Editing a minibinder against a YbhB/YbcL family protein

The target is a YbhB/YbcL family Raf kinase inhibitor-like protein from Actinomycetes.

Target sequence: MTRKAIAVVVLLLGLAGCSSDPKPDSGHPPTAADTGQFAVVPGDGFHSDGSFDARMTCDSSGDYSPPLVFRHVPAGTAELVLSMVDDDKISPQSDPLIHWVQWKIPATAAGLQEHTKLAEAREALSDLGEATYNGPCPPAGQTHHYRFTLLALSKPIDLPNGAAARKVLDAAEPLVISTSGFVATYKRS

Starting binder: MNASELEQAIRDIEAVIAAIDEAKLGSPAGNRLRMDARVLYQMLKQALYEQRRENRRRGLPPGA

The predicted pose of the binder on its target:
């Protein structure tokens, strides 16, 4: 953070700011090419640099689950499993924290809307102790990487709603016929 | 901290989490507090697991 960087910011704001402030950053997610392959891609809850909008995180009162788009679900898929995992370990010996797992998502689902749960879907007990979406909440000043994964399963998982997230993912593993994912980042203010 | 102290800290953080949930804090600062407490809870559980493993390796009582 040099005096030159401050001067550039001041110049841009001073010259462009005579009408109105820009809207809060609600930029579109990075463009993900449609390859015709099974995919999960971010919806309108992520900035163009691939970071979470704050409304999806512990920096808001909402902690809203993000919108997601599903593309090209394979024929023969019995159900989908969605997860969000913090790849940045608490310590070298710890496992990554599982923030969100849903299963029994219908193979016909086109995605998830913001702050929405499909009636058929089940939610796992996360590593944060809740059977719901737990948004990014990294230590202040650190940027963490949150991996979204969508699994297409050949057979359904028979576990009750609120089952431990690790158990759901372990049960899914031998049934996976296709996988897609992306990584989003968050740095807490 | 020994394993017995970690067990007590876990019970204490569970009570804190319950109190935070009951307070229904509707602000960003409140949500950060809620989530920080839950992350701390997980850190304590991991620490207890590691301490119990070390106690077994050394032939000590589980609460050591």
């Amino acid at each position: 953070m040099t005096r030159k960087a401050i001067a550039v910011v001041v110049l841009l704001l001073g010259l462009a700011g005579c009408s109105s402030d820009p809207k809060p950053d609600s930029g579109h997610p990075p463009t993900a090419a449609d390859t015709g392959q099974f995919a999960v891609v971010p919806g309108d809850g992520f900035h163009s640099d691939g970071s979470f909008d704050a409304r999806m995180t512990c920096d808001s009162s909402g902690d809203y689950s993000p919108p997601l788009v599903f593309r090209h679900v394979p024929a023969g898929t019995a159900e989908l499993v969605l997860s969000m995992v913090d790849d940045d370990k608490i310590s070298p010996q710890s496992d990554p924290l599982i923030h969100w797992v849903q299963w029994k998502i219908p193979a016909t689902a086109a995605g998830l809307q913001e702050h929405t749960k499909l009636a058929e879907a089940r939610e796992a007990l996360s590593d944060l102790g809740e059977a719901t979406y737990n948004g990014p909440c990294p230590p202040a000043g650190q940027t963490h990487h949150y991996r979204f994964t969508l699994l297409a399963l050949s057979k359904p998982i028979d576990l009750p709603n609120g089952a431990a997230a690790r158990k759901v993912l372990d049960a899914a593993e031998p049934l996976v016929i296709s996988t897609s994912g992306f990584v989003a980042t968050y740095k807490r203010s | 901290m020994n394993a017995s102290e970690l067990e007590q800290a876990i019970r204490d953080i569970e009570a804190v989490i319950a109190a935070i949930d009951e307070a229904k804090l509707g602000s960003p600062a409140g949500n950060r507090l809620r989530m920080d407490a839950r992350v701390l809870y997980q850190m304590l559980k991991q620490a207890l697991y590691e301490q119990r493993r070390e106690n077994r390796r050394r032939g000590l009582p589980p609460g050591a």

Nothing here has been measured; every structure and every effect on binding is a computed prediction.

Round 1 is Gln42Phe, in the binder's second helix, where the glutamine rests against target Leu97. Should we worry that this might wreck binding?

Result: No, predicted binding improves greatly, and this becomes the running best. Phe42 keeps the Leu97 contact and also reaches target Ile90 and Asp127. The ring probably covers the two hydrophobic side chains better than a polar amide can.

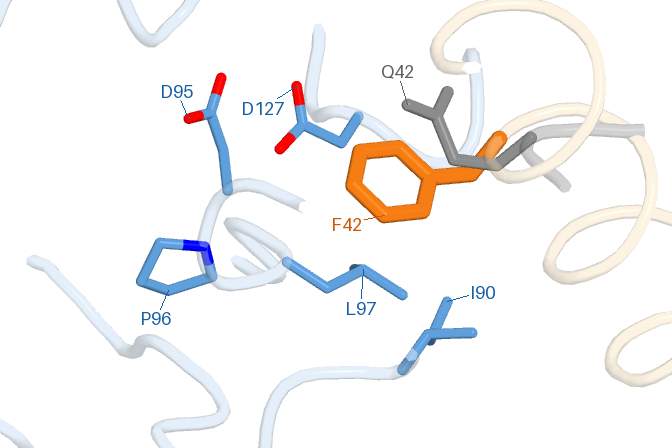
Gln42Phe, with the old side chain gray, the new one orange, and target residues including Ile90, Leu97 and Asp127 blue. In every panel, a dashed line is a polar contact in that particular model; some don't hold up in repeat predictions, and the text doesn't count them.

Round 2 is Pro28Tyr+Phe42Leu. Earlier in the same helix, Pro28 lies against target Ser60, while Phe42 meets target Ile90, Leu97 and Asp127. Will this variant bind worse?

Result: Yes, far worse by prediction, with no reliable binding position found. Either the bulky tyrosine or the loss of the phenylalanine ring could be responsible.

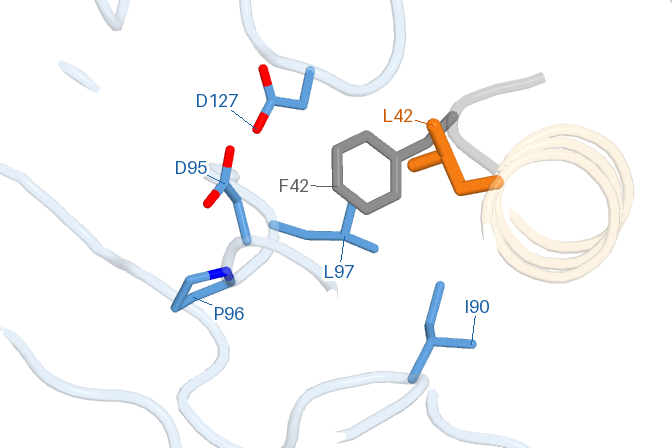
Phe42Leu beside target Ile90, Leu97 and Asp127.

Round 3 is Gln46Ile+Glu50Arg. Further along the helix, Gln46 hydrogen-bonds to the backbone of target Asp95, and Glu50 grazes target Gln93. True or false: binding changes very little from the running best?

Result: False; predicted binding deteriorates sharply, and the binder's placement becomes uncertain. Isoleucine's side chain cannot make that hydrogen bond, a plausible cost, though this round does not separate the edits.

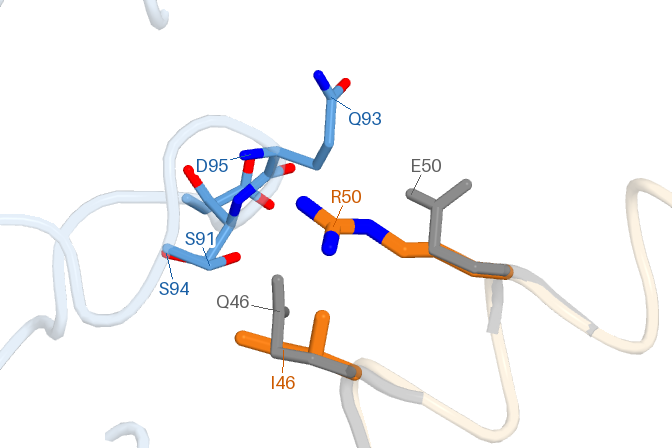
Gln46Ile+Glu50Arg, laid onto the earlier pose, near target Gln93, Ser94 and Asp95.

Round 4 is Ser27Thr+Arg38Val. Ser27, in a binder loop, brushes target Ser61. Arg38, in the second helix, lies against target Leu128 and Glu130, hydrogen-bonding to the former's backbone and forming a salt bridge with the latter. How would you characterise the outcome?

Result: Severely impaired binding is predicted, without a trustworthy pose. Suspicion falls on the short, uncharged valine, which can replace neither polar interaction, but two residues change together here.

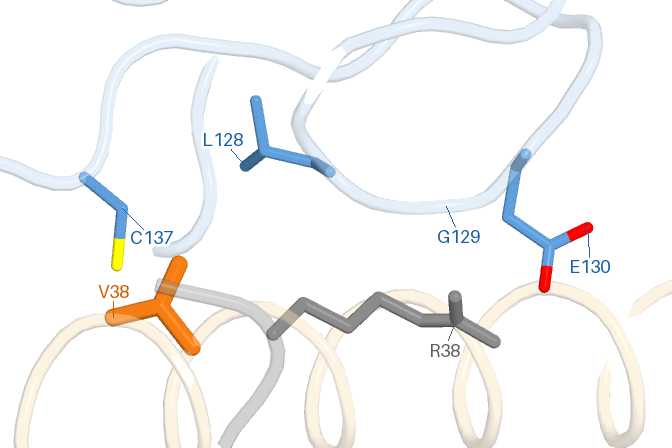
Arg38Val beside target Leu128 and Glu130.

Round 5 is Tyr41Arg, at a second-helix position that only skims target Asp127. Is there reason to fear for binding?

Result: No, the model predicts a large gain, and Arg41 joins Phe42 in the running best. The arginine hydrogen-bonds to the backbone of target Leu128, and binder Glu50 now settles against target Gln93. A long, flexible hydrogen-bond donor seems to suit this acidic target loop.

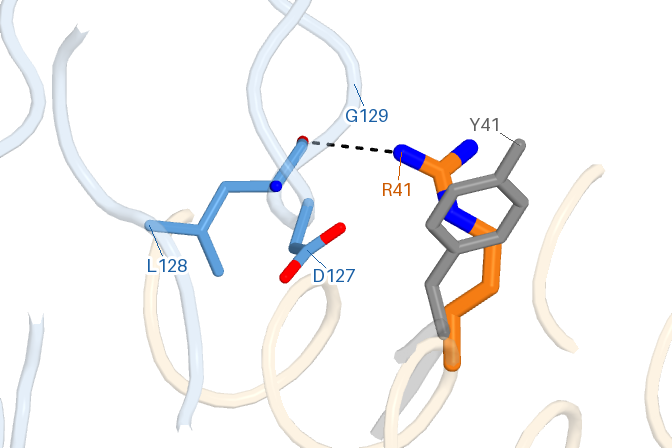
Tyr41Arg beside target Asp127, Leu128 and Gly129.

Round 6 is Met35Val+Phe42Tyr, both in the second helix. Met35 nestles against target Cys58, Asn134 and Cys137, and Phe42 against target Ile90, Leu97 and Asp127. Is binding going to suffer?

Result: Yes, it is predicted to be far worse. The binder sits differently, with Val35 against target Asp59 and Tyr42 hydrogen-bonding to target His99 while touching Leu128 and Cys137. These contacts apparently fail to repay the loss of the old arrangement, whichever edit causes it.

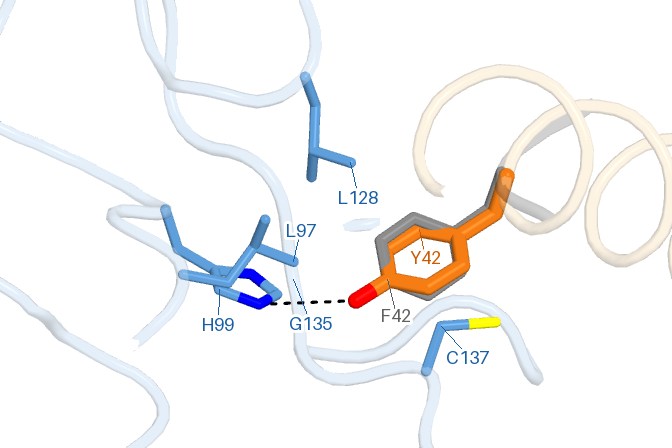
Phe42Tyr near target His99, Leu128 and Cys137, with the old binder laid onto the new pose.

Round 7 is Arg38Trp, replacing the arginine that bonds to target Glu130 and the Leu128 backbone. True or false: this makes little difference?

Result: False; modelled binding falls steeply, and no convincing pose emerges. Tryptophan is large but neutral, which suggests that bulk cannot stand in for the salt bridge.

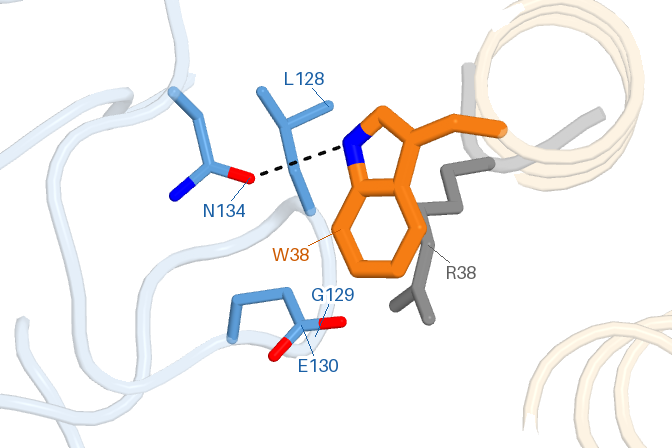
Arg38Trp beside target Leu128, Glu130 and Asn134.

Round 8 is Arg41Glu, reversing the charge of a residue that hydrogen-bonds to the backbone of target Leu128. What becomes of binding?

Result: It is greatly impaired in the prediction. Glu41 finds no lasting partner, binder Val39 loses target Leu97, and binder Phe42 loses target Ile90. Glutamate cannot donate the hydrogen bond, and the acidic loop may also repel it.

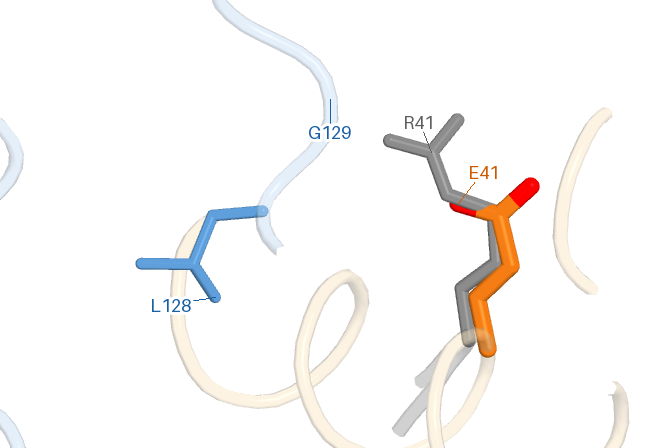
Arg41Glu beside target Leu128 and Gly129.

Round 9 is Val39Ile+Met43Ala. A helical turn apart, Val39 touches target Leu97 and Met43 touches target Ile90. Should this pair worry us?

Result: No, binding is expected to improve, and both edits enter the running best. Ile39 reaches target Leu128 and Cys137 as well as Leu97, while Ala43 still meets Ile90. Isoleucine's extra carbon may fill hydrophobic space, although the gain can only be assigned to the pair.

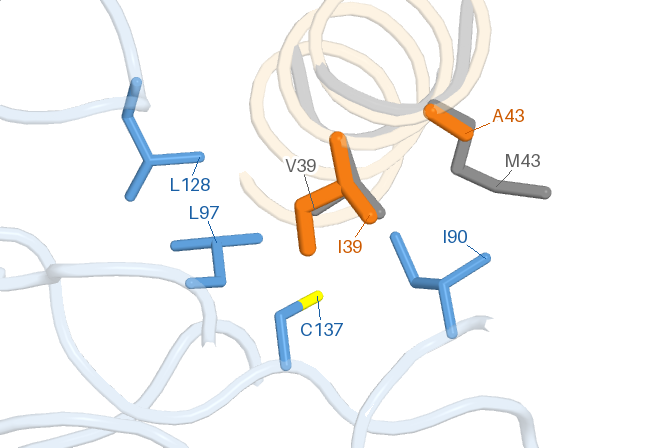
Val39Ile+Met43Ala among target Ile90, Leu97, Leu128 and Cys137.

Round 10 is Phe42Ile+Tyr49Pro. Phe42 contacts target Ile90, Leu97 and Asp127, whereas Tyr49, later in the helix, has no consistent target partner. Does this variant bind less well?

Result: Yes, much less well in the model. Ile42 keeps those contacts and adds target Leu128, but binder Ile39 loses Leu97, and binder Gln46 loses target Ser94 and its bond to Asp95. Pro49 makes no steady contact and may distort the helix, though the edit at 42 could also contribute.

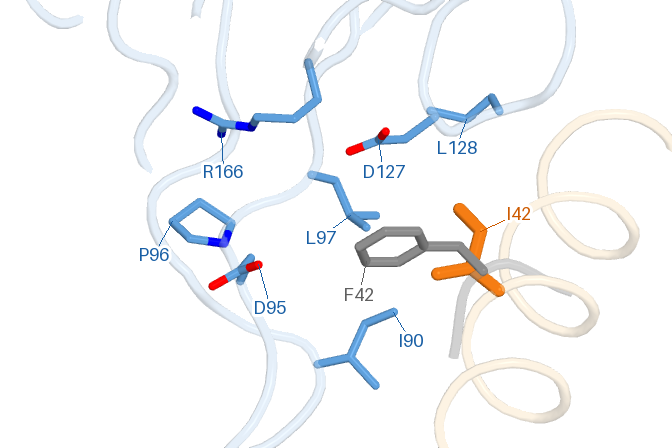
Phe42Ile among target Ile90, Leu97, Asp127 and Leu128.

Round 11 is Asp36Tyr, where the second helix forms a salt bridge with Arg188 on a target strand. True or false: binding stays much as it is?

Result: False; predicted binding worsens. Tyr36 hydrogen-bonds to Arg188 and leans on target Cys137, but a neutral partner probably serves that arginine less well than a charged one.

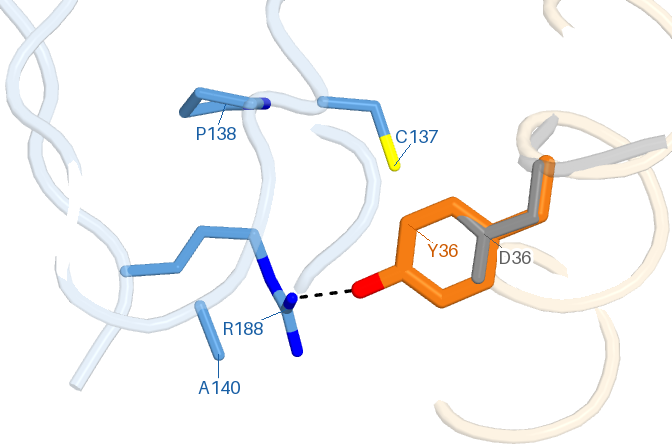
Asp36Tyr beside target Cys137 and Arg188.

Round 12 is Ser27Thr alone, at the loop position that lightly touches target Ser61. How would you describe its effect?

Result: Predicted binding is essentially unchanged, and the running best keeps serine. Threonine makes the same glancing contact. This points to Arg38Val as the main cause of the loss in round 4.

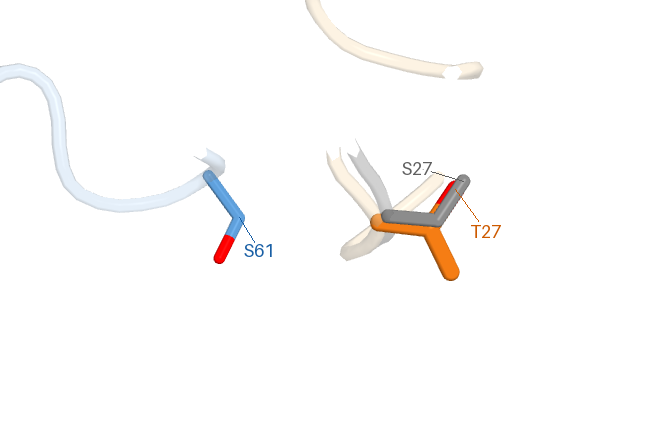
Ser27Thr beside target Ser61.

Round 13 is Ile39Val+Gln46Arg. Ile39 touches target Leu97, Leu128 and Cys137, while Gln46 lies along target Ser94 and Asp95 and bonds to the latter's backbone. Should we be concerned?

Result: Yes, binding is predicted to worsen greatly. In a changed pose, Val39 meets target Cys137 and Arg188, and Arg46 forms a salt bridge with target Asp86 while touching Ile90 and Leu97. The new bridge seems poor compensation for the displaced contacts, though neither edit is isolated.

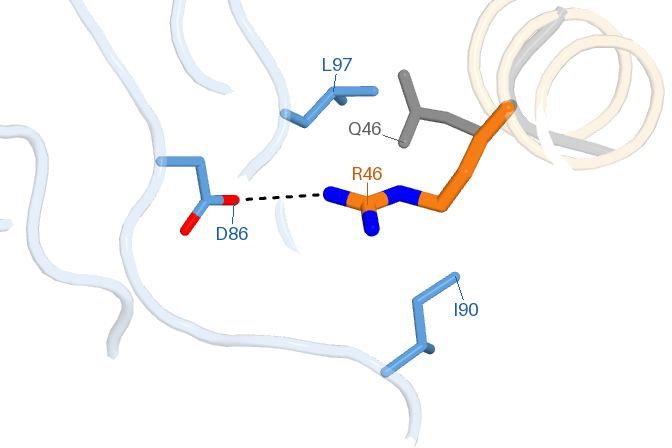
Gln46Arg near target Asp86, Ile90 and Leu97, with the old binder laid onto the new pose.

Round 14 is Arg38Tyr, again at the partner of target Leu128 and Glu130. Will tyrosine bind worse?

Result: Yes, far worse by prediction, and the binder cannot be placed with confidence. A hydroxyl can donate a hydrogen bond, so the missing ingredients are probably arginine's charge and flexible reach.

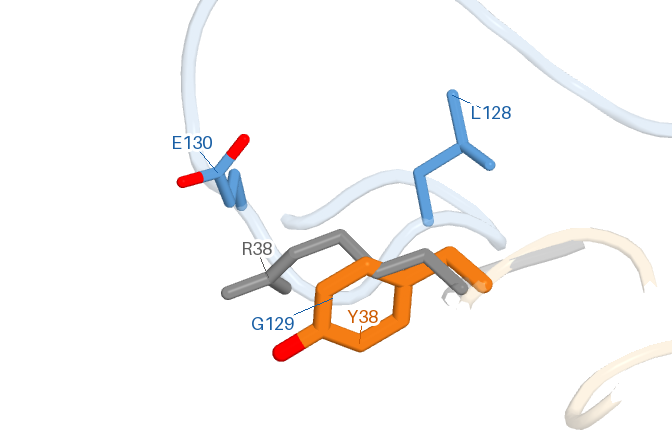
Arg38Tyr, laid onto the earlier pose, near target Leu128, Gly129 and Glu130.

Round 15 is Gln46Asn+Tyr49Ala. Gln46 touches target Ser94 and Asp95 and bonds to the Asp95 backbone; Tyr49 has no regular contact. True or false: binding barely changes?

Result: True, as modelled, and the running best stands. Asn46 retains Ser94 and the hydrogen bond, and binder Phe42 picks up target Pro96. A shorter amide appears adequate, and the ring at 49 dispensable.

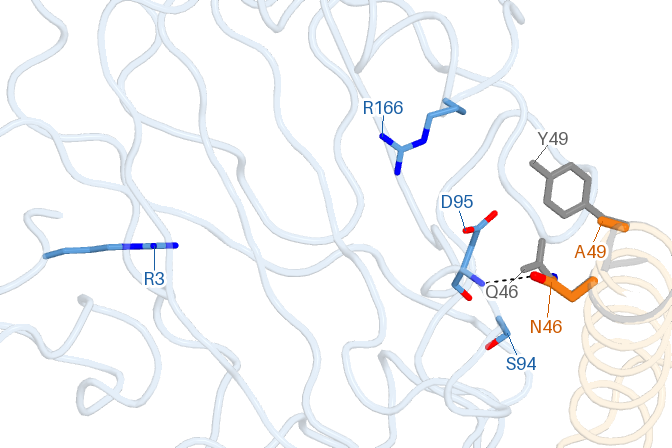
Gln46Asn+Tyr49Ala with target Arg3, Ser94, Asp95 and Arg166.

Round 16 is Phe42Ala, putting a methyl group where the ring meets target Ile90, Leu97 and Asp127. What outcome do you expect?

Result: Predicted binding is impaired. Ala42 reaches only Leu97. Binder Arg38 also loses its bond to target Leu128, while binder Ile39 and Gln46 part from target Leu97 and Ser94, respectively. The ring probably helps seat its neighbours.

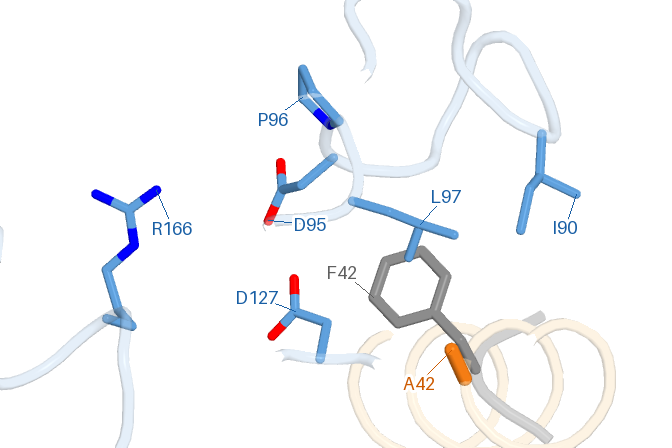
Phe42Ala beside target Ile90, Leu97 and Asp127.

Round 17 is Gln46Ile alone, replacing the amide that touches target Ser94 and bonds to the Asp95 backbone. Need we worry about binding?

Result: Yes, a large loss is predicted, with no dependable pose. This edit alone could account for round 3, and the contrast with asparagine suggests that the hydrogen bond matters.

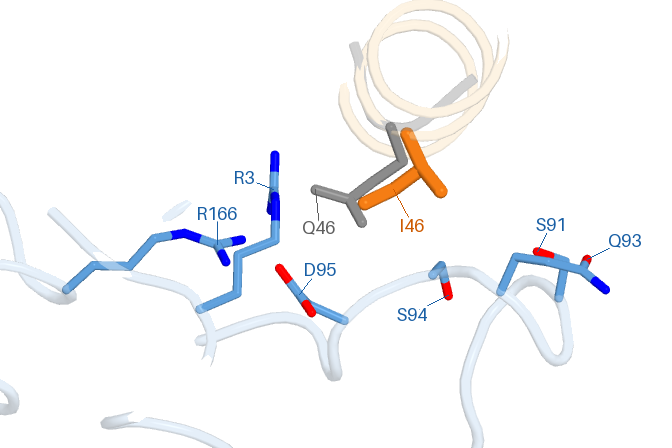
Gln46Ile, laid onto the earlier pose, near target Gln93, Ser94 and Asp95.

The best design overall carries Val39Ile+Tyr41Arg+Gln42Phe+Met43Ala. It is predicted to bind far better than the start, with a confidently modelled interface.

Final binder: MNASELEQAIRDIEAVIAAIDEAKLGSPAGNRLRMDARILRFALKQALYEQRRENRRRGLPPGA

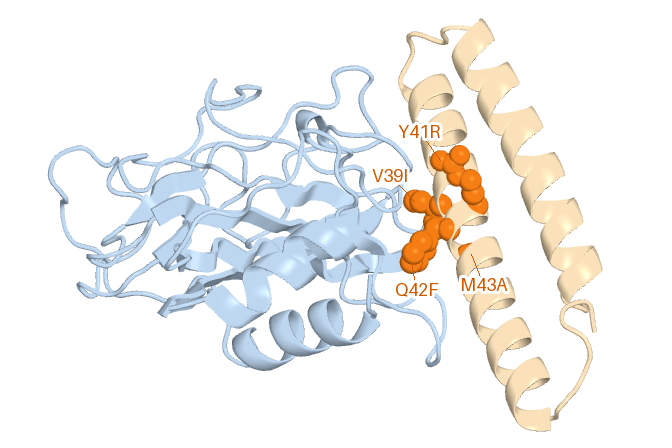
The whole final complex, with the target pale blue, the binder pale orange, and side chains that differ from the start as orange spheres.

What, then, does this target want? The predictions favor a helix that combines hydrophobic packing with well-placed polar groups. Binder position 42 does best with phenylalanine over target Ile90 and Leu97. Beside it, isoleucine at 39 and alanine at 43 are favored as a pair. Binder Met35 extends the packing to target Cys58 and Cys137, though it is never edited alone.

Among the polar positions, the predictions favor arginine at 38 for target Glu130 and the Leu128 backbone, arginine at 41 for that same backbone, aspartate at 36 for target Arg188, and an amide at 46 for the target's Asp95 backbone. Binder Arg32 and Arg34 add salt bridges and Asn31 a hydrogen bond, but their importance is untested. Threonine at 27 and alanine at 49 appear tolerated.

The predictions argue against neutral replacements at binder positions 36 and 38, an acid at 41, alanine at 42 and isoleucine at 46. Less certainly, they also disfavor proline late in the helix and combinations that gain new contacts by shifting the whole pose.